The target was a DUF7344 domain-containing protein from Halostella, possibly a single domain of it: MVEQTQPFTRTHSIDTSTDVPLDDVFEALADERRRLILRRLREGDPPVSTGRLARELADDGEAAGSKRELETGLHHRDLPKLDDAGVVTYDPESKLVVDCRVEATEPYLDTAERMER

The starting design was a 92-residue minibinder: PSEEEEFVRELREDIRENLRRLAEAARRPGPGAAERVERFGYAVQYLLFELGQASPRDRDRAERLFTDLQEALEEGADLSPLIDRIAAFLAE

Backbone model:
């Protein structure tokens, strides 16, 4: 084995200072599916492909739908919505989630999880 | 086919598409070309890494291609020979 624990790391700023309007963050997080997606991204470090993320969501059974249905929704709806809100960086051409701003969303995700469960 | 075999097939398709976009960006000098080379080079690197993790049969070759691509991107080297090697690997 020639690989270490983080063999694929892209240098990026850890600046959590963002001008994302709070309303945009709330709108993006109002959907249970998008909250599940962010929880998975919080647990795994980007980058992550849309296909792998869909597979992880399908394997855990928390999100409704087949892997294929989840992947389609991620690509066409959910990841673009999260990207528009500044919560993730999603490249729709490469189909990679390049970055996720976990610190900006953590308090809201934790609160939503307690209230839903 | 098993879910794992289907995932590997989908990974190969994703690499092929990103490789096509990398090749297009590498041939087209001008504003934005370097940014696109970086984006699709990064994607091909990541997806090769995932392929090696998902497919033990492909691991050694995927790791060599990953390493060679990383070095070529860092050095600003001509990507054409490596793009051809990755394409040949995917055609197997």
């Amino acid at each position: 084995m020639v690989e270490q624990t983080q063999p694929f790391t892209r240098t990026h700023s850890i600046d959590t200072s963002t001008d994302v309007p709070l309303d945009d963050v709330f709108e993006a997080l109002a959907d249970e599916r998008r909250r599940l997606i962010l929880r998975r991204l919080r647990e795994g470090d980007p980058p992550v492909s849309t296909g792998r993320l869909a597979r992880e969501l399908a394997d855990d059974g928390e999100a409704a739908g087949s892997k294929r249905e989840l992947e389609t929704g991620l690509h066409h709806r959910d990841l673009p919505k999260l990207d528009d809100a500044g919560v993730v960086t999603y490249d729709p051409e490469s189909k990679l989630v390049v970055d996720c701003r976990v610190e900006a969303t953590e308090p809201y995700l934790d609160t939503a999880e307690r209230m839903e469960r | 086919p098993s879910e794992e075999e289907e995932f590997v097939r989908e990974l190969r398709e994703d690499i092929r598409e990103n490789l096509r976009r990398l090749a297009e960006a590498a041939r087209r000098p001008g504003p934005g070309a370097a940014e696109r080379v970086e984006r699709f080079g990064y994607a091909v690197q990541y997806l090769l890494f995932e392929l090696g993790q998902a497919s033990p049969r492909d691991r050694d070759r995927a790791e060599r291609l990953f390493t060679d691509l990383q070095e070529a991107l860092e050095e600003g080297a001509d990507l054409s020979p490596l793009i051809d090697r990755i394409a040949a690997f995917l055609a197997e």

The site on the target included a charged helical surface (Arg52, Arg55, Asp59, Lys67, Arg68 and Glu71), the strand residues Asp91, Leu96 and Val98, and the loop residues Phe8, Pro47, Val48, Ser49, Glu93 and Ser94. All structures and binding effects were computed rather than measured, and may be mistaken. Each variant was made from the best design up to that point, called the working design, and compared with it.

The first variant carried R36K, in binder helix 2, where Arg36 formed a salt bridge with target Glu93. The change was predicted to be neutral for binding. Lysine kept the charge but made no steady contact, suggesting that this particular bridge was dispensable. Arginine was retained.

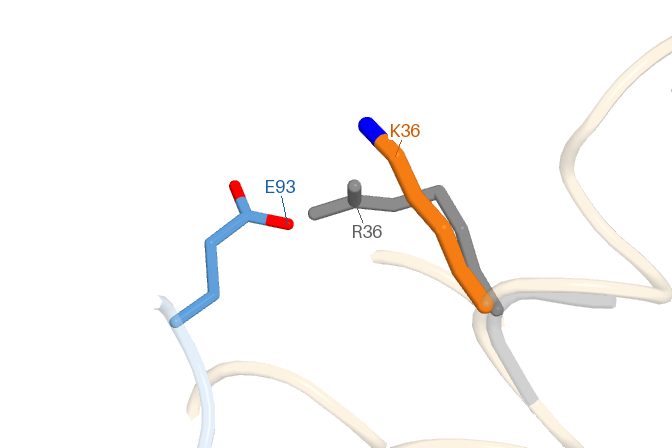
R36K near target Glu93, with the old side chain in gray, the new one in orange and the target in blue. Only one of the repeated predictions is pictured each time, with dashes for its possible hydrogen bonds; the text goes by what most predictions agree on, which may be fewer bonds.

N18L altered helix 1, where Asn18 lay against target Ser94 and hydrogen-bonded to its backbone. Once the change was made, the binder was expected to grip far more loosely. No reliable pose emerged, perhaps because leucine, though similar in size, cannot supply that hydrogen bond.

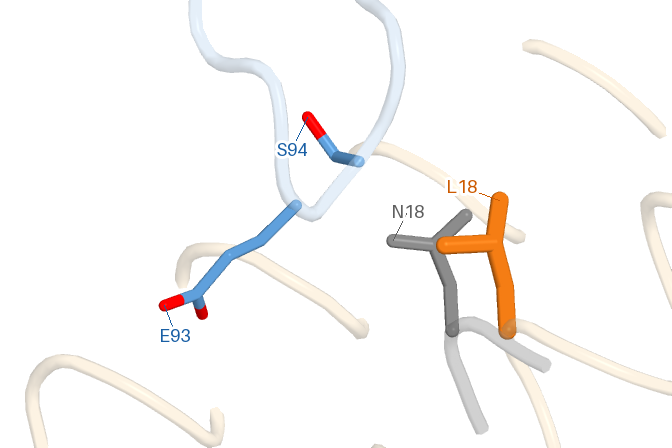
N18L beside target Glu93 and Ser94.

N18E/E50L replaced the same asparagine along with Glu50 of helix 2, which packed and paired with target Arg52. Predicted binding suffered severely, and the binder could not be placed with confidence. Glutamate may have been repelled by target Glu93, while leucine gave up a salt bridge, but the two effects could not be separated.

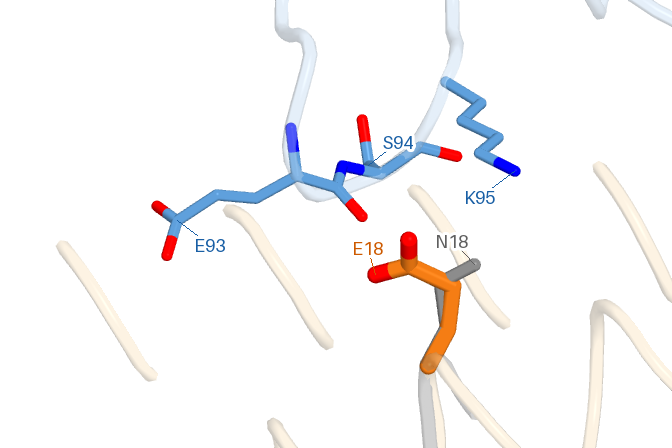
N18E laid onto the earlier pose, with target Glu93, Ser94 and Lys95.

A43D changed a helix 2 alanine that just grazed target Ser94 and Leu96. Calculations indicated that it strongly disfavored complex formation. No dependable pose was found. A carboxylate here was probably crowded, and close to the like charge of target Asp91.

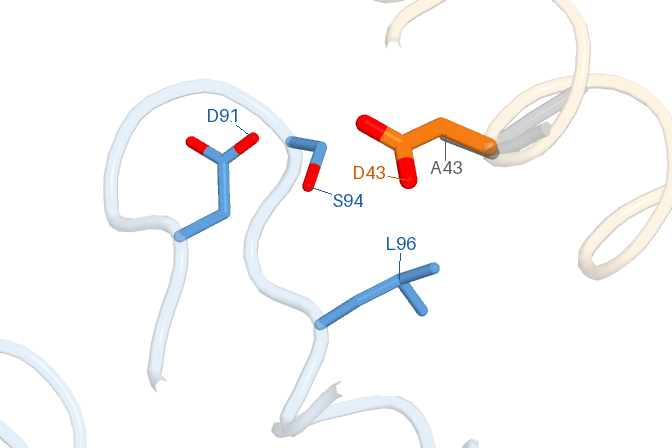
A43D laid onto the earlier pose, with target Asp91, Ser94 and Leu96.

A43L put a hydrophobic side chain at the same lightly touching position. Compared with the working design, it was predicted to reduce affinity sharply, again leaving the pose uncertain. Since charged and nonpolar replacements fared alike, lack of room was the likelier explanation.

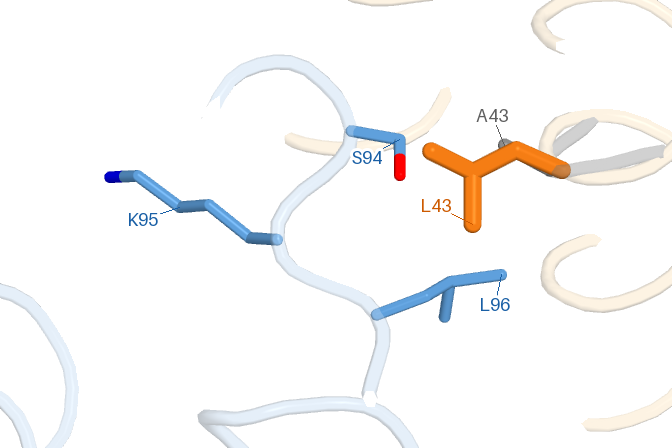
A43L laid onto the earlier pose, with target Ser94, Lys95 and Leu96.

R36L returned to the binder arginine that paired with target Glu93. The change was predicted to hurt binding badly, and no trustworthy pose remained. Lysine had been tolerated without a steady bridge, so what mattered was probably a positive or polar side chain near this acidic loop.

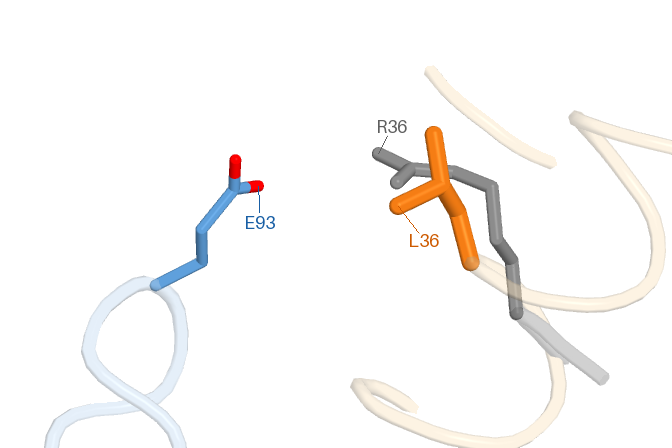
R36L near target Glu93.

L11I/Q53E changed residues in helices 1 and 2, neither in steady contact with the target. With both in place, the binder was expected to grip more tightly, and this became the working design. Neither new residue made a steady contact, but the pose shifted. Binder Glu50 traded its salt bridge with target Arg52 for a hydrogen bond to the backbone of target Ser49. The contacts did not reveal which change was responsible.

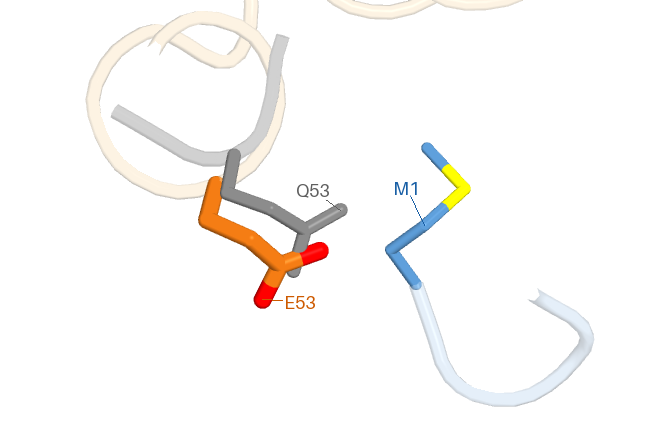
Q53E with target Met1.

F7D replaced a helix 1 phenylalanine that packed against target Arg52 and Arg55. Computed binding improved, and the change was carried forward. Asp7 formed salt bridges with target Arg55 and Lys67. Binder Glu3 displaced Glu4 as a partner of Arg55, and binder Glu53 now paired with Arg52. This basic surface apparently suited a carboxylate better than an aromatic ring.

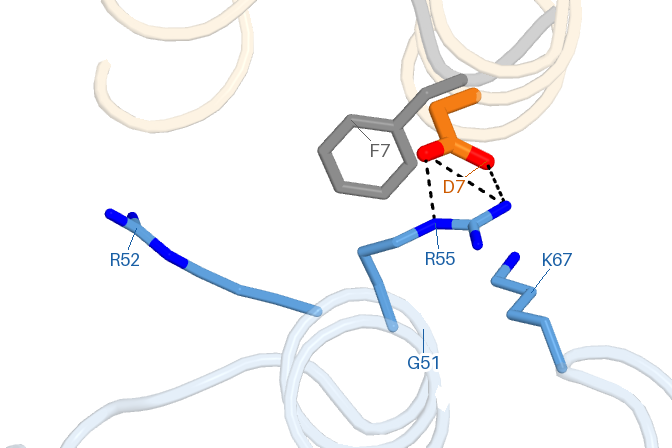
F7D among target Gly51, Arg52, Arg55 and Lys67.

Q70K altered a helix 3 glutamine with no steady target contact. Calculations indicated that it was neutral toward complex formation. Lysine found no partner either, as expected of a position outside the interface, and it was not adopted.

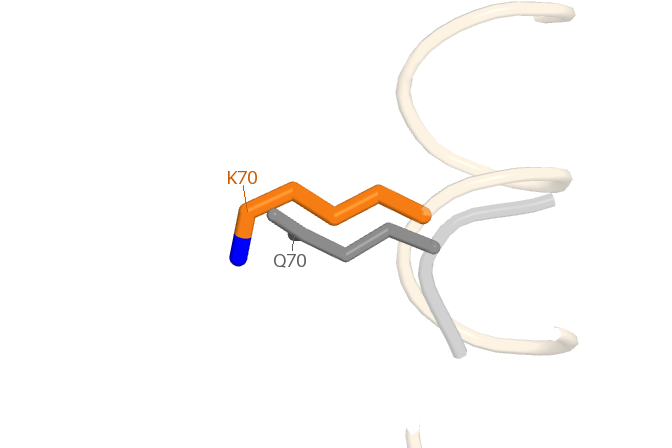
Q70K, with no target residue close enough to be drawn.

Y46V shortened a helix 2 tyrosine that packed on target Pro47, Val48 and Leu96 and hydrogen-bonded to the Pro47 backbone. The change was predicted to enhance affinity and joined the working design. Valine still touched Pro47 and Leu96, though the hydrogen bond and the Val48 contact disappeared, as did the bridge from binder Asp7 to target Lys67. The contacts alone did not explain the gain; a compact side chain may have let the helix seat more comfortably.

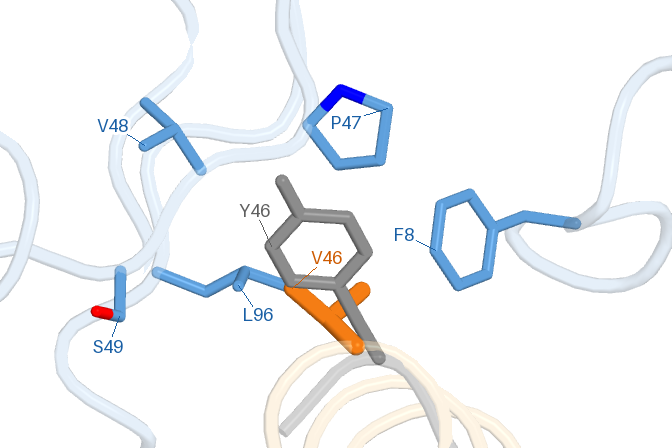
Y46V with target Phe8, Pro47, Val48, Ser49 and Leu96, the old binder laid onto the new pose.

E3W/Q70W replaced binder Glu3, which paired with target Arg55 but lay near the like-charged Asp59, and the noncontacting Gln70. The pair was predicted to be neutral for binding and was set aside. Trp3 packed on target Arg52 and Arg55, and neighboring binder residues gained contacts, while Trp70 made no steady ones. The new packing may merely have offset the lost salt bridge.

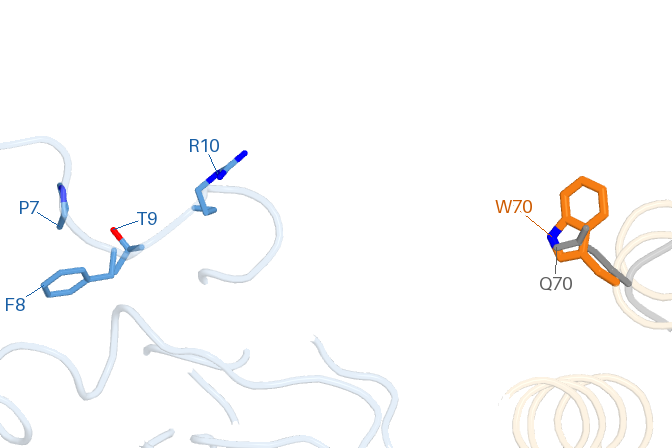
Q70W near target Pro7, Phe8, Thr9 and Arg10.

E74F changed another helix 3 residue without a steady partner. Afterward, the binder was expected to grip about as tightly as before. The ring also failed to engage the target, probably being too far away, and glutamate stayed.

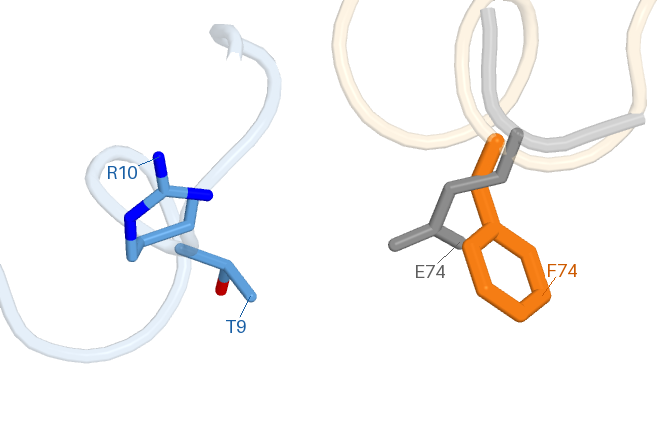
E74F near target Thr9 and Arg10.

A43W placed the largest side chain where binder Ala43 brushed target Ser94 and Leu96. Predicted binding suffered greatly. Tryptophan packed on target Asp91, Ser94 and Leu96, but the pose moved, and binder Arg36, Phe40 and Tyr42 lost contacts with target Glu93, Ser94 and Leu96, respectively. Despite some gains elsewhere, the ring seemed to act as a wedge, consistent with the earlier signs of limited room.

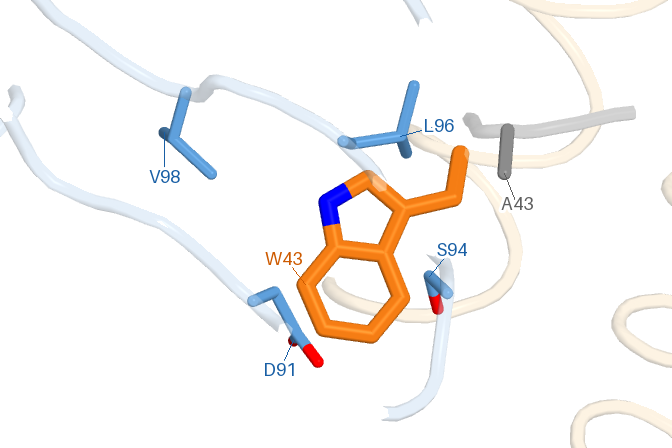
A43W with target Asp91, Ser94, Leu96 and Val98.

E3A/V46L removed the binder glutamate paired with target Arg55 and enlarged the valine resting on target Pro47 and Leu96. Calculations indicated that the combination disfavored complex formation, so it was dropped. Ala3 made no steady contact, whereas Leu46 additionally reached target Val48. The lost salt bridge, the added bulk or both could have been responsible.

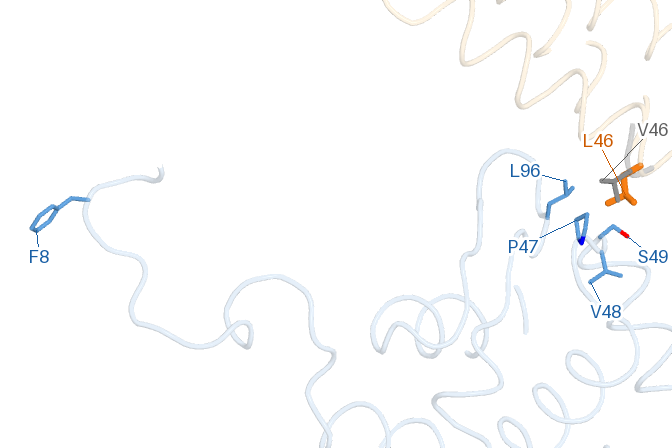
V46L with target Phe8, Pro47, Val48, Ser49 and Leu96.

E53I replaced the helix 2 glutamate now paired with target Arg52. It was predicted to preserve affinity and was not taken up. Isoleucine only skimmed target Gln4 and Arg52, while binder Phe49 regained packing on target Pro7. Either the bridge contributed little or that packing compensated for it.

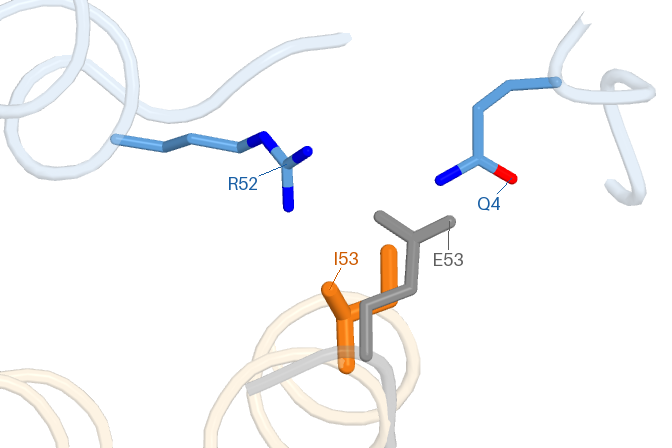
E53I near target Gln4 and Arg52.

F66H/E74Q changed two helix 3 residues, neither steadily touching the target in the working design. The pair was predicted to be neutral for binding and was not kept. The pose shifted, but neither replacement gained a steady contact, again suggesting a minor role for this helix at the interface.

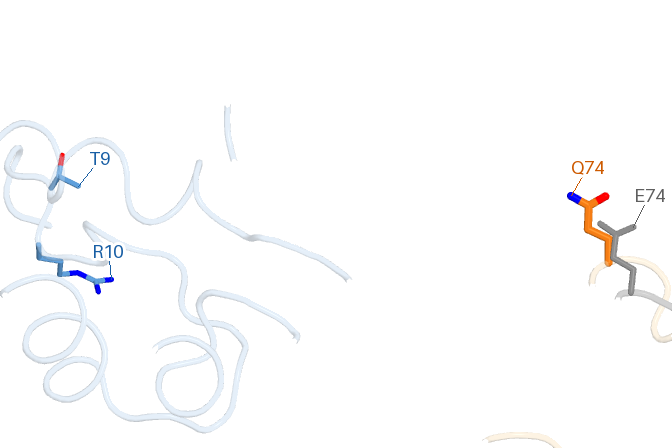
E74Q near target Thr9 and Arg10.

The best design overall carried F7D/L11I/Y46V/Q53E. It had a confidently modelled interface and was predicted to bind far better than the starting design: PSEEEEDVREIREDIRENLRRLAEAARRPGPGAAERVERFGYAVQVLLFELGEASPRDRDRAERLFTDLQEALEEGADLSPLIDRIAAFLAE

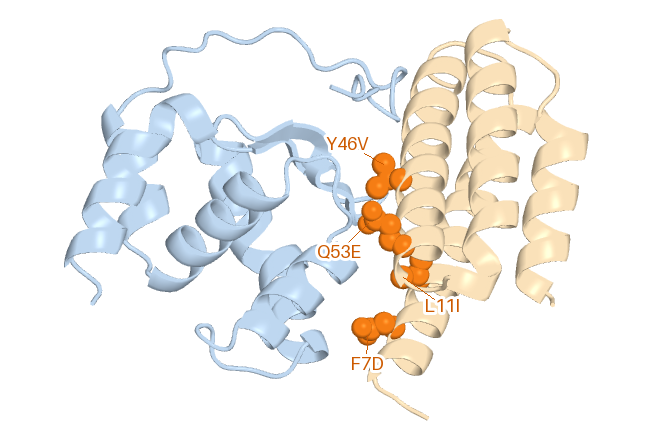
The final complex, with the target in pale blue, the binder in pale orange and side chains differing from the start as orange spheres.

The predictions favored a binder that used helices 1 and 2 to match the target's charges. Against the basic surface they favored acidic side chains, most clearly binder Asp7 opposite target Arg55. Binder Glu3 also paired with Arg55, Glu10 with target Lys67 and Arg68, and the replaceable Glu53 with target Arg52, while Glu50 hydrogen-bonded to target Ser49. Against the target's acidic Asp91 and Glu93, the modelled partners were binder Arg21, Arg36 and Arg39, with lysine acceptable at position 36. Binder Asn18 supplied a hydrogen bond to the target Ser94 backbone, with Phe40 packed alongside.

On the nonpolar patch around target Pro47 and Leu96, the predictions favored a compact valine at binder position 46, beside Tyr42, and a small alanine at 43. They argued against enlarging Ala43, replacing Asn18 or putting leucine at 36, and they offered no reward for the changes tried in helix 3.